Designing a minibinder against a carboxymuconolactone decarboxylase family protein

The target was a carboxymuconolactone decarboxylase family protein from Bacilli.

Target sequence: MTLLEYSNIGNTPFEKLLGHNKNLLKYWNNLSDFLSSDGAISKELKEELRRLLAQQNGCQYCKAKGNPTNKFLNEKSLLCIGFVEVYLKSKQNIPESSISLLKETMTDEEIIELITFVLFTTAQQHLGAILRLSE

Starting binder: ESIAVKLAKKLLPEYRKVVKELEELIEKEEGEEREELKEILFNVKRNGISMIFEIARKVEELEEKQ

Predicted structure:
């Protein structure tokens, strides 16, 4: 049972919670769509990272949408995964070494995309957790 | 540069060497031996970079306590 009633705006339970503010949902979805699309990081890898984050960010709805597959074995993907694993332990207190490892293979543009995706996804999952969104 | 950063920069090339050597061994083998080596490589890849991140993170944590 969610802590807020669902609005009548939005297509998913998560969107219906945000839909209490129609403009907030609109701008949220615009950024969400951009960050979740293919970019410097493929959308397939972004889904794997979302699944990893969902294991520990407290949103049962988010967790129920799938477990990590562990199928990504190329170095760049594994660096992104390693970063997420450190983020889950350290949160905003990211070691300098974590950024240094990413820089061995990734540009600043790619690193910013990764960090922004991780933080935005965490915000989504925390919102679900705070409001007790479940499947 | 901190000890943690220097260590991370040292460990990543060593990981790459191990992966490359395993890939070369796999190319030379057939049948059951090849499949066993592929499973070993899968585990090295899946765990290797994660361990480098964790080692460096922990070393940096210990440096900060000094």
């Amino acid at each position: 049972m969610t802590l807020l009633e669902y609005s009548n705006i939005g297509n998913t339970p998560f969107e219906k919670l945000l839909g209490h503010n129609k403009n907030l949902l609109k701008y949220w979805n615009n950024l969400s769509d951009f960050l979740s699309s293919d970019g410097a990081i493929s959308k397939e890898l972004k889904e794997e990272l979302r699944r990893l984050l969902a294991q520990q960010n407290g949103c049962q709805y988010c967790k129920a949408k799938g477990n990590p597959t562990n199928k990504f074995l190329n170095e760049k993907s594994l660096l992104c995964i390693g970063f997420v694993e450190v983020y889950l332990k350290s949160k905003q207190n990211i070691p300098e070494s974590s950024i240094s490892l990413l820089k061995e293979t990734m540009t600043d543009e790619e690193i910013i995309e990764l960090i922004t995706f991780v933080l935005f996804t965490t915000a989504q999952q925390h919102l679900g957790a705070i409001l007790r969104l479940s499947e | 540069e901190s000890i943690a950063v220097k260590l991370a920069k040292k460990l990543l090339p060593e990981y790459r060497k191990v992966v490359k050597e395993l890939e070369e061994l796999i190319e030379k083998e057939e049948g059951e031996e090849r499949e066993e080596l592929k499973e070993i490589l899968f585990n090295v890849k899946r765990n290797g970079i994660s361990m480098i991140f964790e080692i460096a993170r922990k070393v940096e944590e210990l440096e900060e306590k000094q």

All structures and binding outcomes here were computed, and none was measured.

Round 1. The starting design served as the reference for the substitutions R16K, F42L and K45R. Binder Arg16 had formed a salt bridge with target Glu75 and a hydrogen bond with target Thr105, while binder Phe42 and Lys45 rested against target Leu73. Predicted affinity decreased, so the reference stayed. The salt bridge and Leu73 contacts survived, but Lys16 missed Thr105, suggesting that arginine's branched tip bridged this polar patch better.

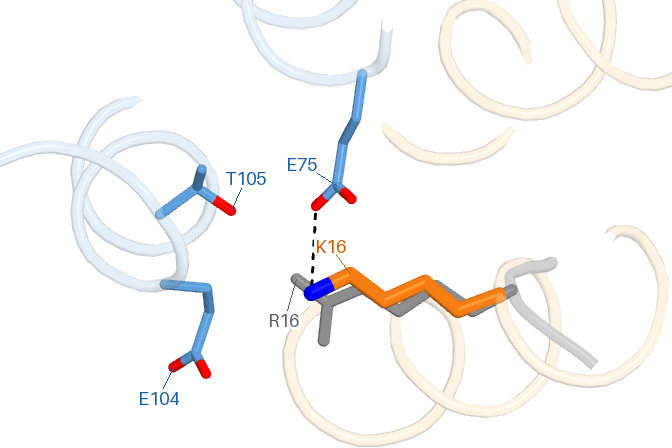
R16K beside target Glu75, Glu104 and Thr105, with the old side chain gray, the new one orange and target residues blue. Here and below, any dashes link polar atoms that lie close in one sampled model; the description keeps to bonds found in a majority of the models.

Round 2. Next came V5T, K6R, N47Y and E60D. Binder Val5 had touched target Glu96 and Ser97, and binder Glu60 had hydrogen-bonded to their backbone and the Ser97 side chain. Binder Lys6 and Asn47 lacked lasting target contacts. Predicted binding was essentially unchanged, and the reference was kept. The shorter Asp60 touched only target Pro95, but Thr5 bonded to the Ser97 backbone, perhaps compensating.

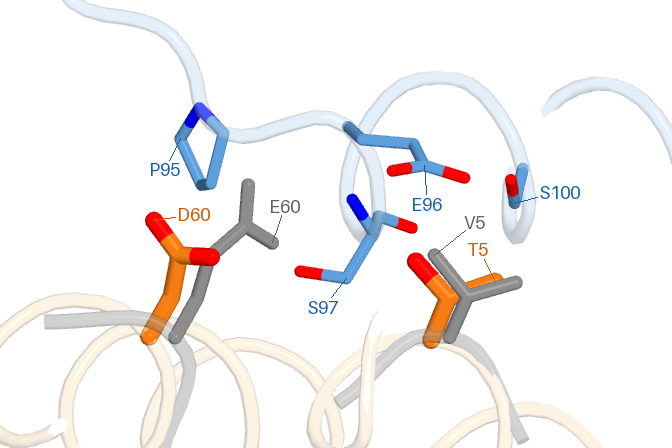
E60D and V5T near target Pro95, Glu96, Ser97 and Ser100.

Round 3. A8V, R46N, S50H and E60K altered residues that had contacted target Leu101, Asn70, Glu85 and the Pro95 to Ser97 stretch, respectively. The variant ranked far lower. His50 preserved a hydrogen bond to Glu85, but Val8 shifted to Ser97, Asn46 only grazed target Leu73, and Lys60 found no stable partner. Lysine cannot accept hydrogen bonds as glutamate does, which probably contributed.

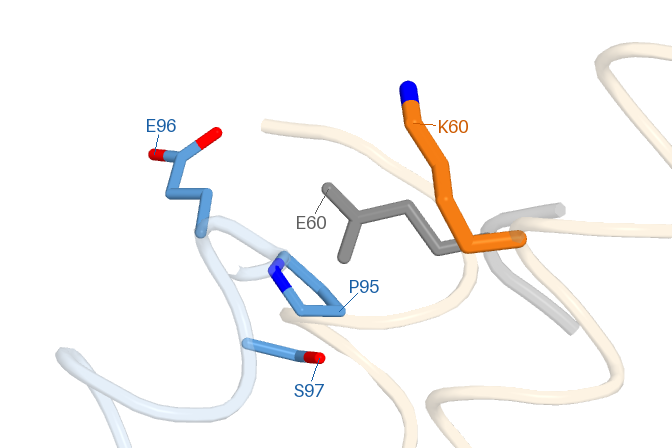
E60K with target Pro95, Glu96 and Ser97.

Round 4. This round combined A8V, Y15R, R16E and I52P. Binder Ala8 and Ile52 had leaned on target Leu101, while binder Tyr15 brushed target Glu75, the salt-bridge partner of Arg16. The predicted effect was strongly negative. The binder could not be placed reliably, leaving its contacts unknown. Repulsion between Glu16 and Glu75 was one plausible cause, and a proline disrupting the binder's second helix was another.

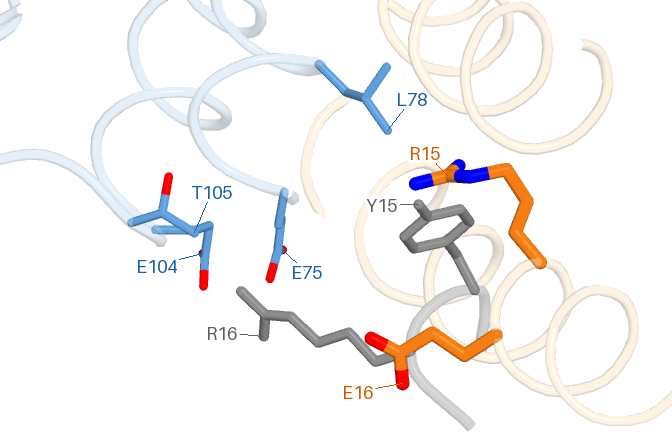
R16E and Y15R near target Glu75, Leu78, Glu104 and Thr105.

Round 5. F53Y, E54P and E60Q all fell in the second helix. Binder Phe53 had occupied a largely hydrophobic pocket formed by target Leu79, Gly82, Phe83, Val86, Ser98 and Leu101. Binder Glu54 had paired with target Lys89, and Glu60 with the target backbone. Predicted binding was greatly reduced, and no dependable binding arrangement emerged. Burying a hydroxyl, straining the helix with proline or removing the charges could each have been costly.

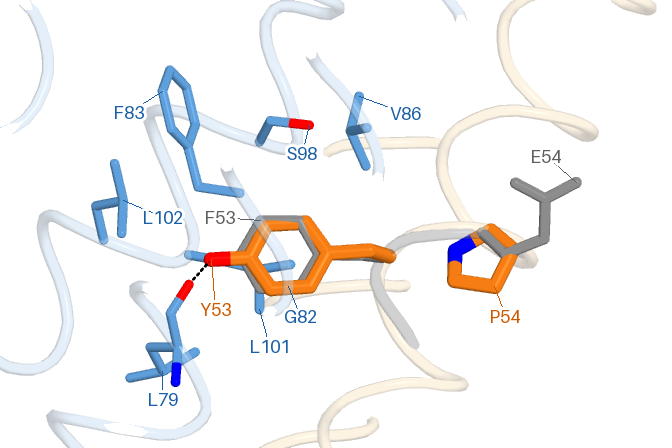
F53Y and E54P with target residues including Leu79, Phe83, Val86 and Leu101.

Round 6. Of K17E, E33K, S50P and K65A, only S50P replaced a residue with a steady target contact, a hydrogen bond to Glu85. The variant ranked about level with the reference and was not adopted. Pro50 settled against target Gly82, and binder Phe53 also reached target Leu102. The serine's bond appeared replaceable, and even proline was accommodated at this point in the helix.

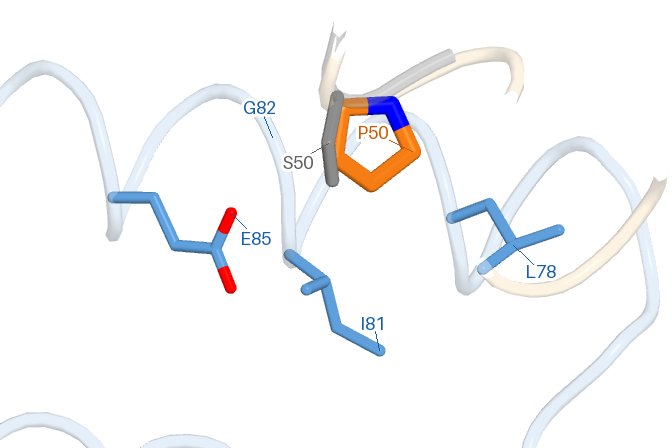
S50P beside target Leu78, Ile81, Gly82 and Glu85.

Round 7. L12Q, R46M and E60R followed. Binder Leu12 had lain against target Leu101 and Glu104, Arg46 against target Asn70, and Glu60 against target Pro95 to Ser97. The combination was predicted to impair binding severely. The modelled complex was too uncertain to interpret, but a polar residue facing Leu101 and a reversed charge at position 60 were both likely liabilities.

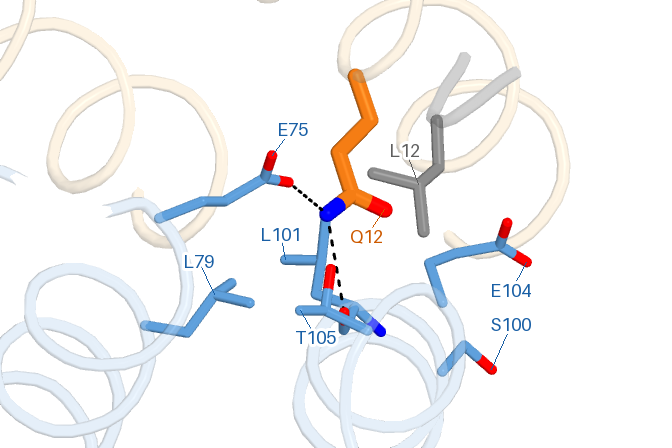
L12Q with target residues including Leu79, Leu101 and Glu104.

Round 8. S2N, V5H and R16N changed the binder's N-terminal portion. Its Ser2 had skimmed target Glu96, its Val5 had touched Glu96 and Ser97, and its Arg16 had linked target Glu75 and Thr105. Predicted affinity decreased sharply. Although His5 added hydrogen bonds to Glu96 and the Ser97 backbone, Asn16 made only a hydrogen bond to Glu75. Losing the salt bridge may have outweighed those gains.

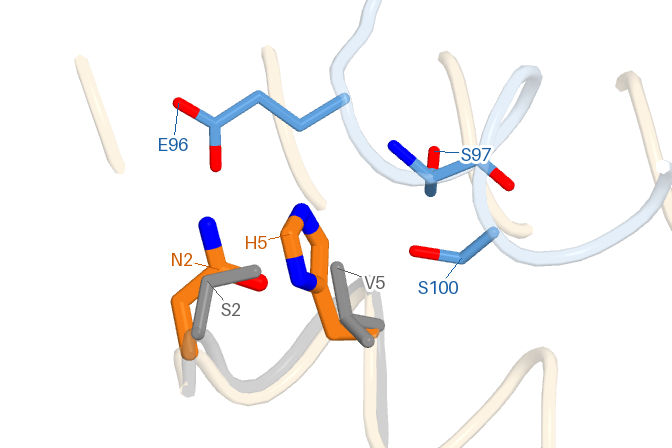
V5H and S2N near target Glu96, Ser97 and Ser100.

Round 9. With A8I, K45M and F53A, the affected contacts were target Leu101, target Leu73 and the hydrophobic pocket, respectively. This design ranked much lower. Ile8 and Met45 both broadened their contacts, yet Ala53 scarcely reached target Val86 and Leu101. Extra packing elsewhere apparently could not make up for a vacated pocket.

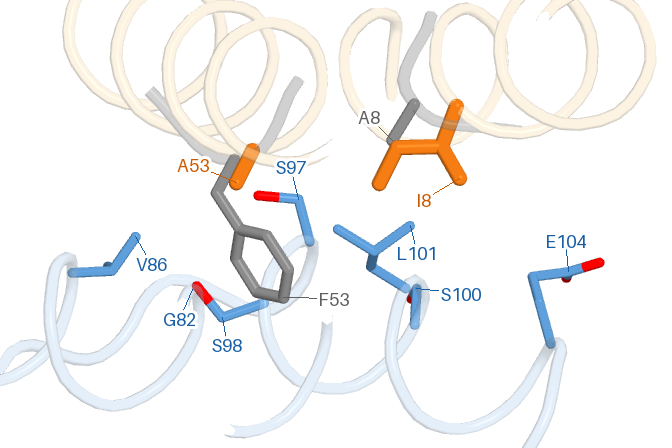
F53A and A8I with target residues including Gly82, Val86, Ser97 and Leu101.

Round 10. The substitutions were A4T, K9L, R16H and S50V. Binder Ala4 and Lys9 had lightly touched target Ser97 and Glu104, while binder Arg16 and Ser50 had polar contacts with target Glu75 and Glu85. A large decrease in predicted affinity followed. Leu9 and Val50 packed against Glu104 and Glu85, but His16 hydrogen-bonded to Glu75 without a salt bridge, and binder Leu12 left target Leu101. Either loss could have mattered.

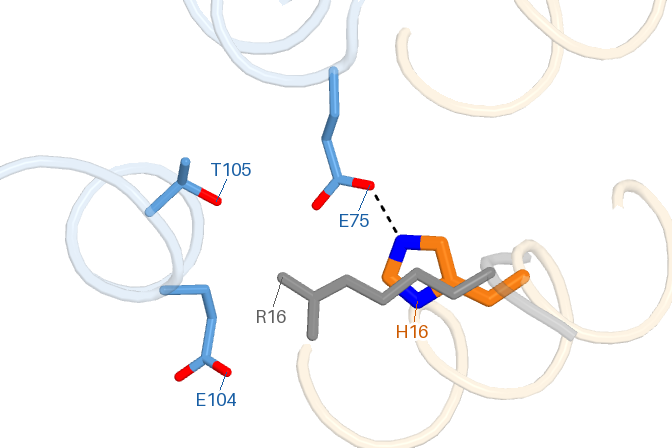
R16H alongside target Glu75, Glu104 and Thr105.

Round 11. F53Y returned with A4R and K45F. Binder Phe53 had filled the pocket, with Ala4 just reaching target Ser97 and Lys45 lying on target Leu73. The predicted effect was heavily negative, with no trustworthy placement of the binder. Together with round 5, this suggested that the pocket disfavored tyrosine's hydroxyl, although neither round isolated it.

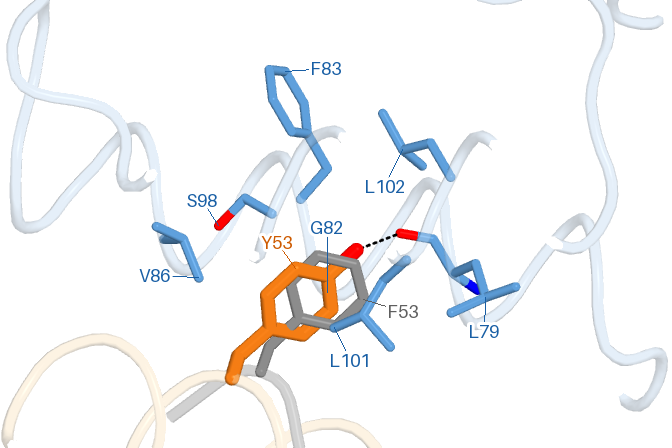
F53Y among target residues including Leu79, Phe83, Val86 and Ser98.

Round 12. A8V, R16K, F42I and I49F were tried together. Binder Ile49 had nestled against target Glu75, Leu78 and Leu79, and binder Ala8, Arg16 and Phe42 against target Leu101, Glu75 and Leu73. Predicted binding was markedly reduced. Val8 and Ile42 kept their partners, but Phe49 lost Glu75 and Lys16 retained only its salt bridge. The bulky ring may have fitted poorly where isoleucine had sat.

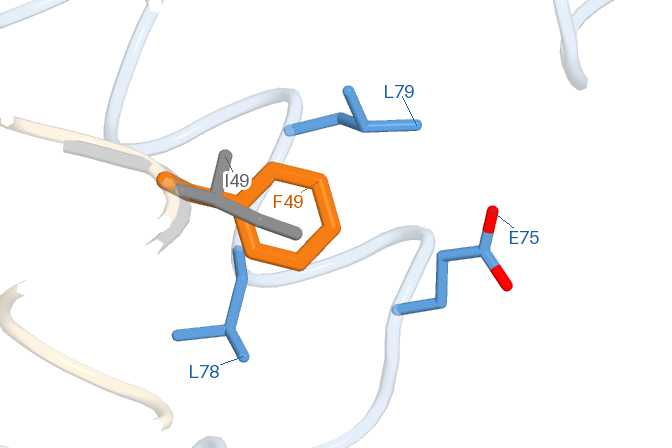
I49F beside target Glu75, Leu78 and Leu79.

Round 13. L12F, K45E and E60K replaced residues that had met the target around Leu101, Leu73 and Ser97, respectively. The result ranked far below the reference. The binder shifted, bringing Phe12 to target Leu78 and Leu79, Glu45 to target Asn70, and Lys60 into a salt bridge with target Glu104. These new contacts seemed a poor exchange for the original anchoring.

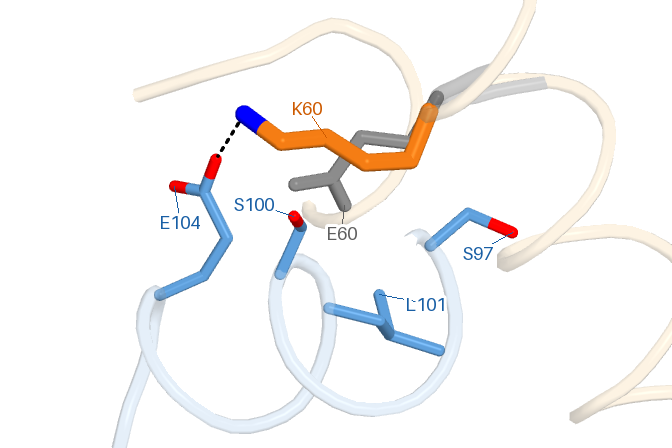
E60K near target Ser97, Ser100, Leu101 and Glu104, with the old binder laid onto the new pose.

Round 14. This variant carried A4L, A8M, R16V and E54D. The binder's alanines had sat by target Ser97 and Leu101, and its Arg16 and Glu54 had formed salt bridges with target Glu75 and Lys89. Predicted affinity decreased steeply, and the binder's position was left uncertain. Valine could not supply arginine's charge, and the larger residues at positions 4 and 8 may have crowded the interface.

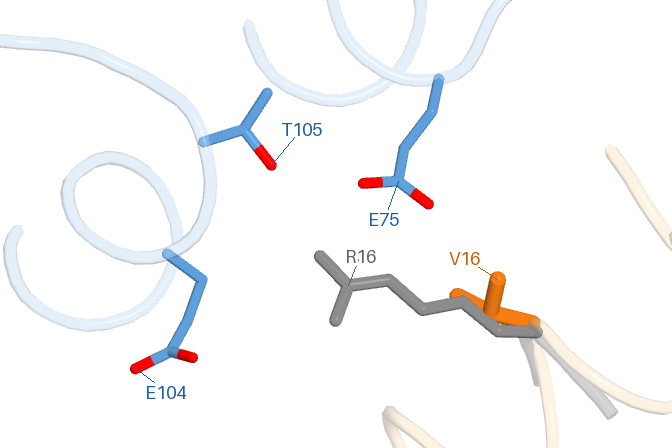
R16V near target Glu75, Glu104 and Thr105, with the variant laid onto the earlier design's pose.

Round 15. R16N, F42V, R46T and E60M affected contacts with target Glu75, Leu73, Asn70 and Pro95 to Ser97, respectively. They were predicted to impair binding greatly. Val42 still met Leu73, but Asn16 lacked the salt bridge, Thr46 lost Asn70, and Met60 lay against Pro95 and Glu96 without hydrogen bonds. The missing polar anchors were a likely explanation.

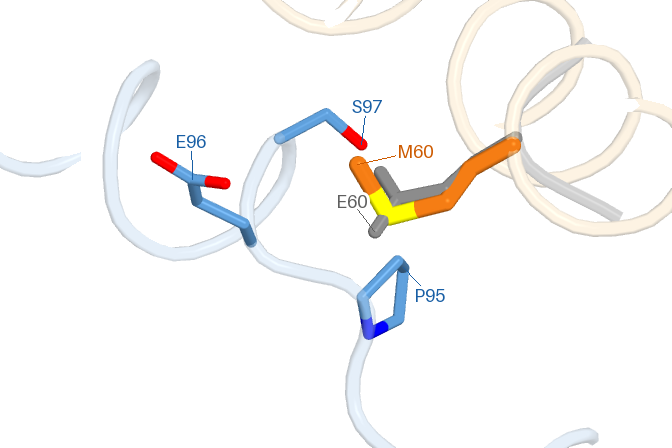
E60M next to target Pro95, Glu96 and Ser97.

Round 16. E1Q, R46I and S50K came next. Binder Glu1 had no lasting target partner, Arg46 had touched target Asn70, and Ser50 had hydrogen-bonded to target Glu85. Predicted binding was improved, and this variant became the reference. Ile46 covered both Asn70 and target Leu73, while Lys50 lay along Glu85 and formed a salt bridge with it. Added hydrophobic contact and charge pairing may both have helped, though their shares could not be separated.

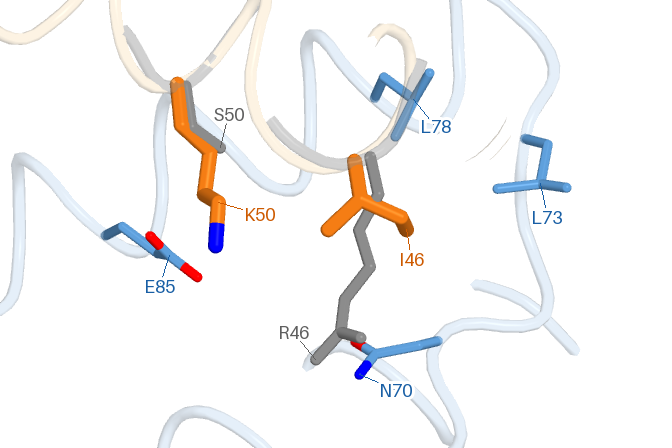
R46I and S50K with target Asn70, Leu73, Leu78 and Glu85.

Round 17. The new reference received E27A, F42Y, K58Q and E61I. Among the replaced binder residues, only Phe42 had steadily touched the target, at Leu73. Predicted affinity increased, and all four substitutions were carried forward. Tyr42 kept Leu73 and hydrogen-bonded to the backbone of target Asn70, while binder Arg57 gained packing against target Lys89. A hydroxyl with an available partner was a plausible reason, but the other substitutions may have contributed.

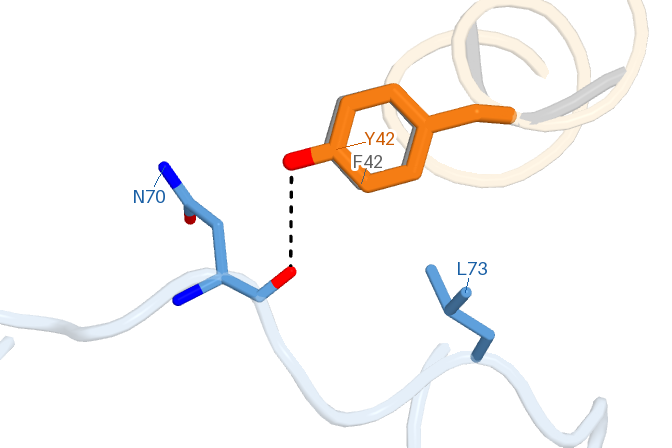
F42Y beside target Asn70 and Leu73.

Round 18. A4G, V5T and E60D were made on that reference. Binder Ala4 had grazed target Ser97, Val5 had touched target Glu96 and Ser97, and Glu60 had hydrogen-bonded to both. The predicted effect was about neutral, so the reference stood. Asp60 kept a bond to the Ser97 side chain but lost the backbone bonds, while Thr5 bonded to Glu96 and the Ser97 backbone. As in round 2, gains and losses may have cancelled.

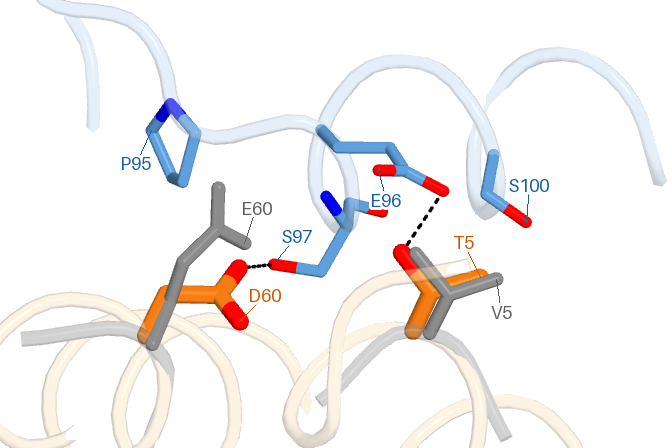
E60D and V5T alongside target Pro95, Glu96, Ser97 and Ser100.

The best design was the one from round 17. It carried E1Q, E27A, F42Y, R46I, S50K, K58Q and E61I, ranked higher than the start, and had a confidently predicted interface.

Final binder: QSIAVKLAKKLLPEYRKVVKELEELIAKEEGEEREELKEILYNVKINGIKMIFEIARQVEILEEKQ

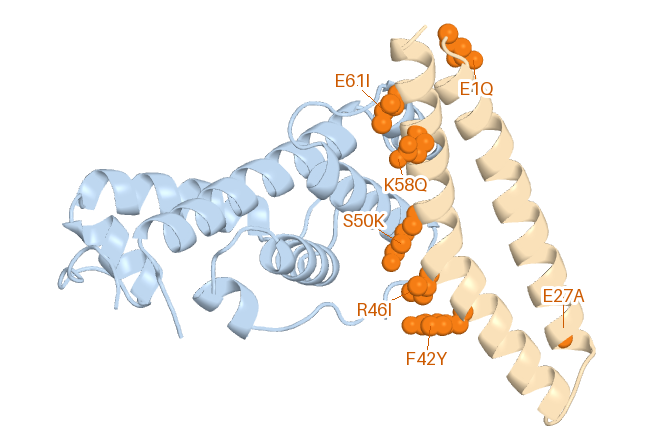
The final complex, with the target pale blue, the binder pale orange and side chains that differ from the start as orange spheres.

Because substitutions always came in groups, the preferences of single positions remained inferences. The predictions favored a hydrophobic center, with binder Phe53 in the target's pocket, Ile49 against target Leu78 and Leu79, and binder Ala8, Leu12 and Ile52 around target Leu101. On either side, they favored binder Arg16 paired with target Glu75 and an acidic residue at binder position 60 facing target Pro95 to Ser97. Glutamate reached the backbone there, and aspartate was tolerated alongside binder Thr5.

At the rim, the highest-ranked design placed Tyr42 and Ile46 against target Asn70 and Leu73, Lys50 against target Glu85, and Glu54 against target Lys89. The predictions disfavored binders that replaced Arg16, put a neutral or positive residue at position 60, enlarged Ala8 or Ile49, introduced proline beside Phe53, or exchanged that phenylalanine for alanine or tyrosine.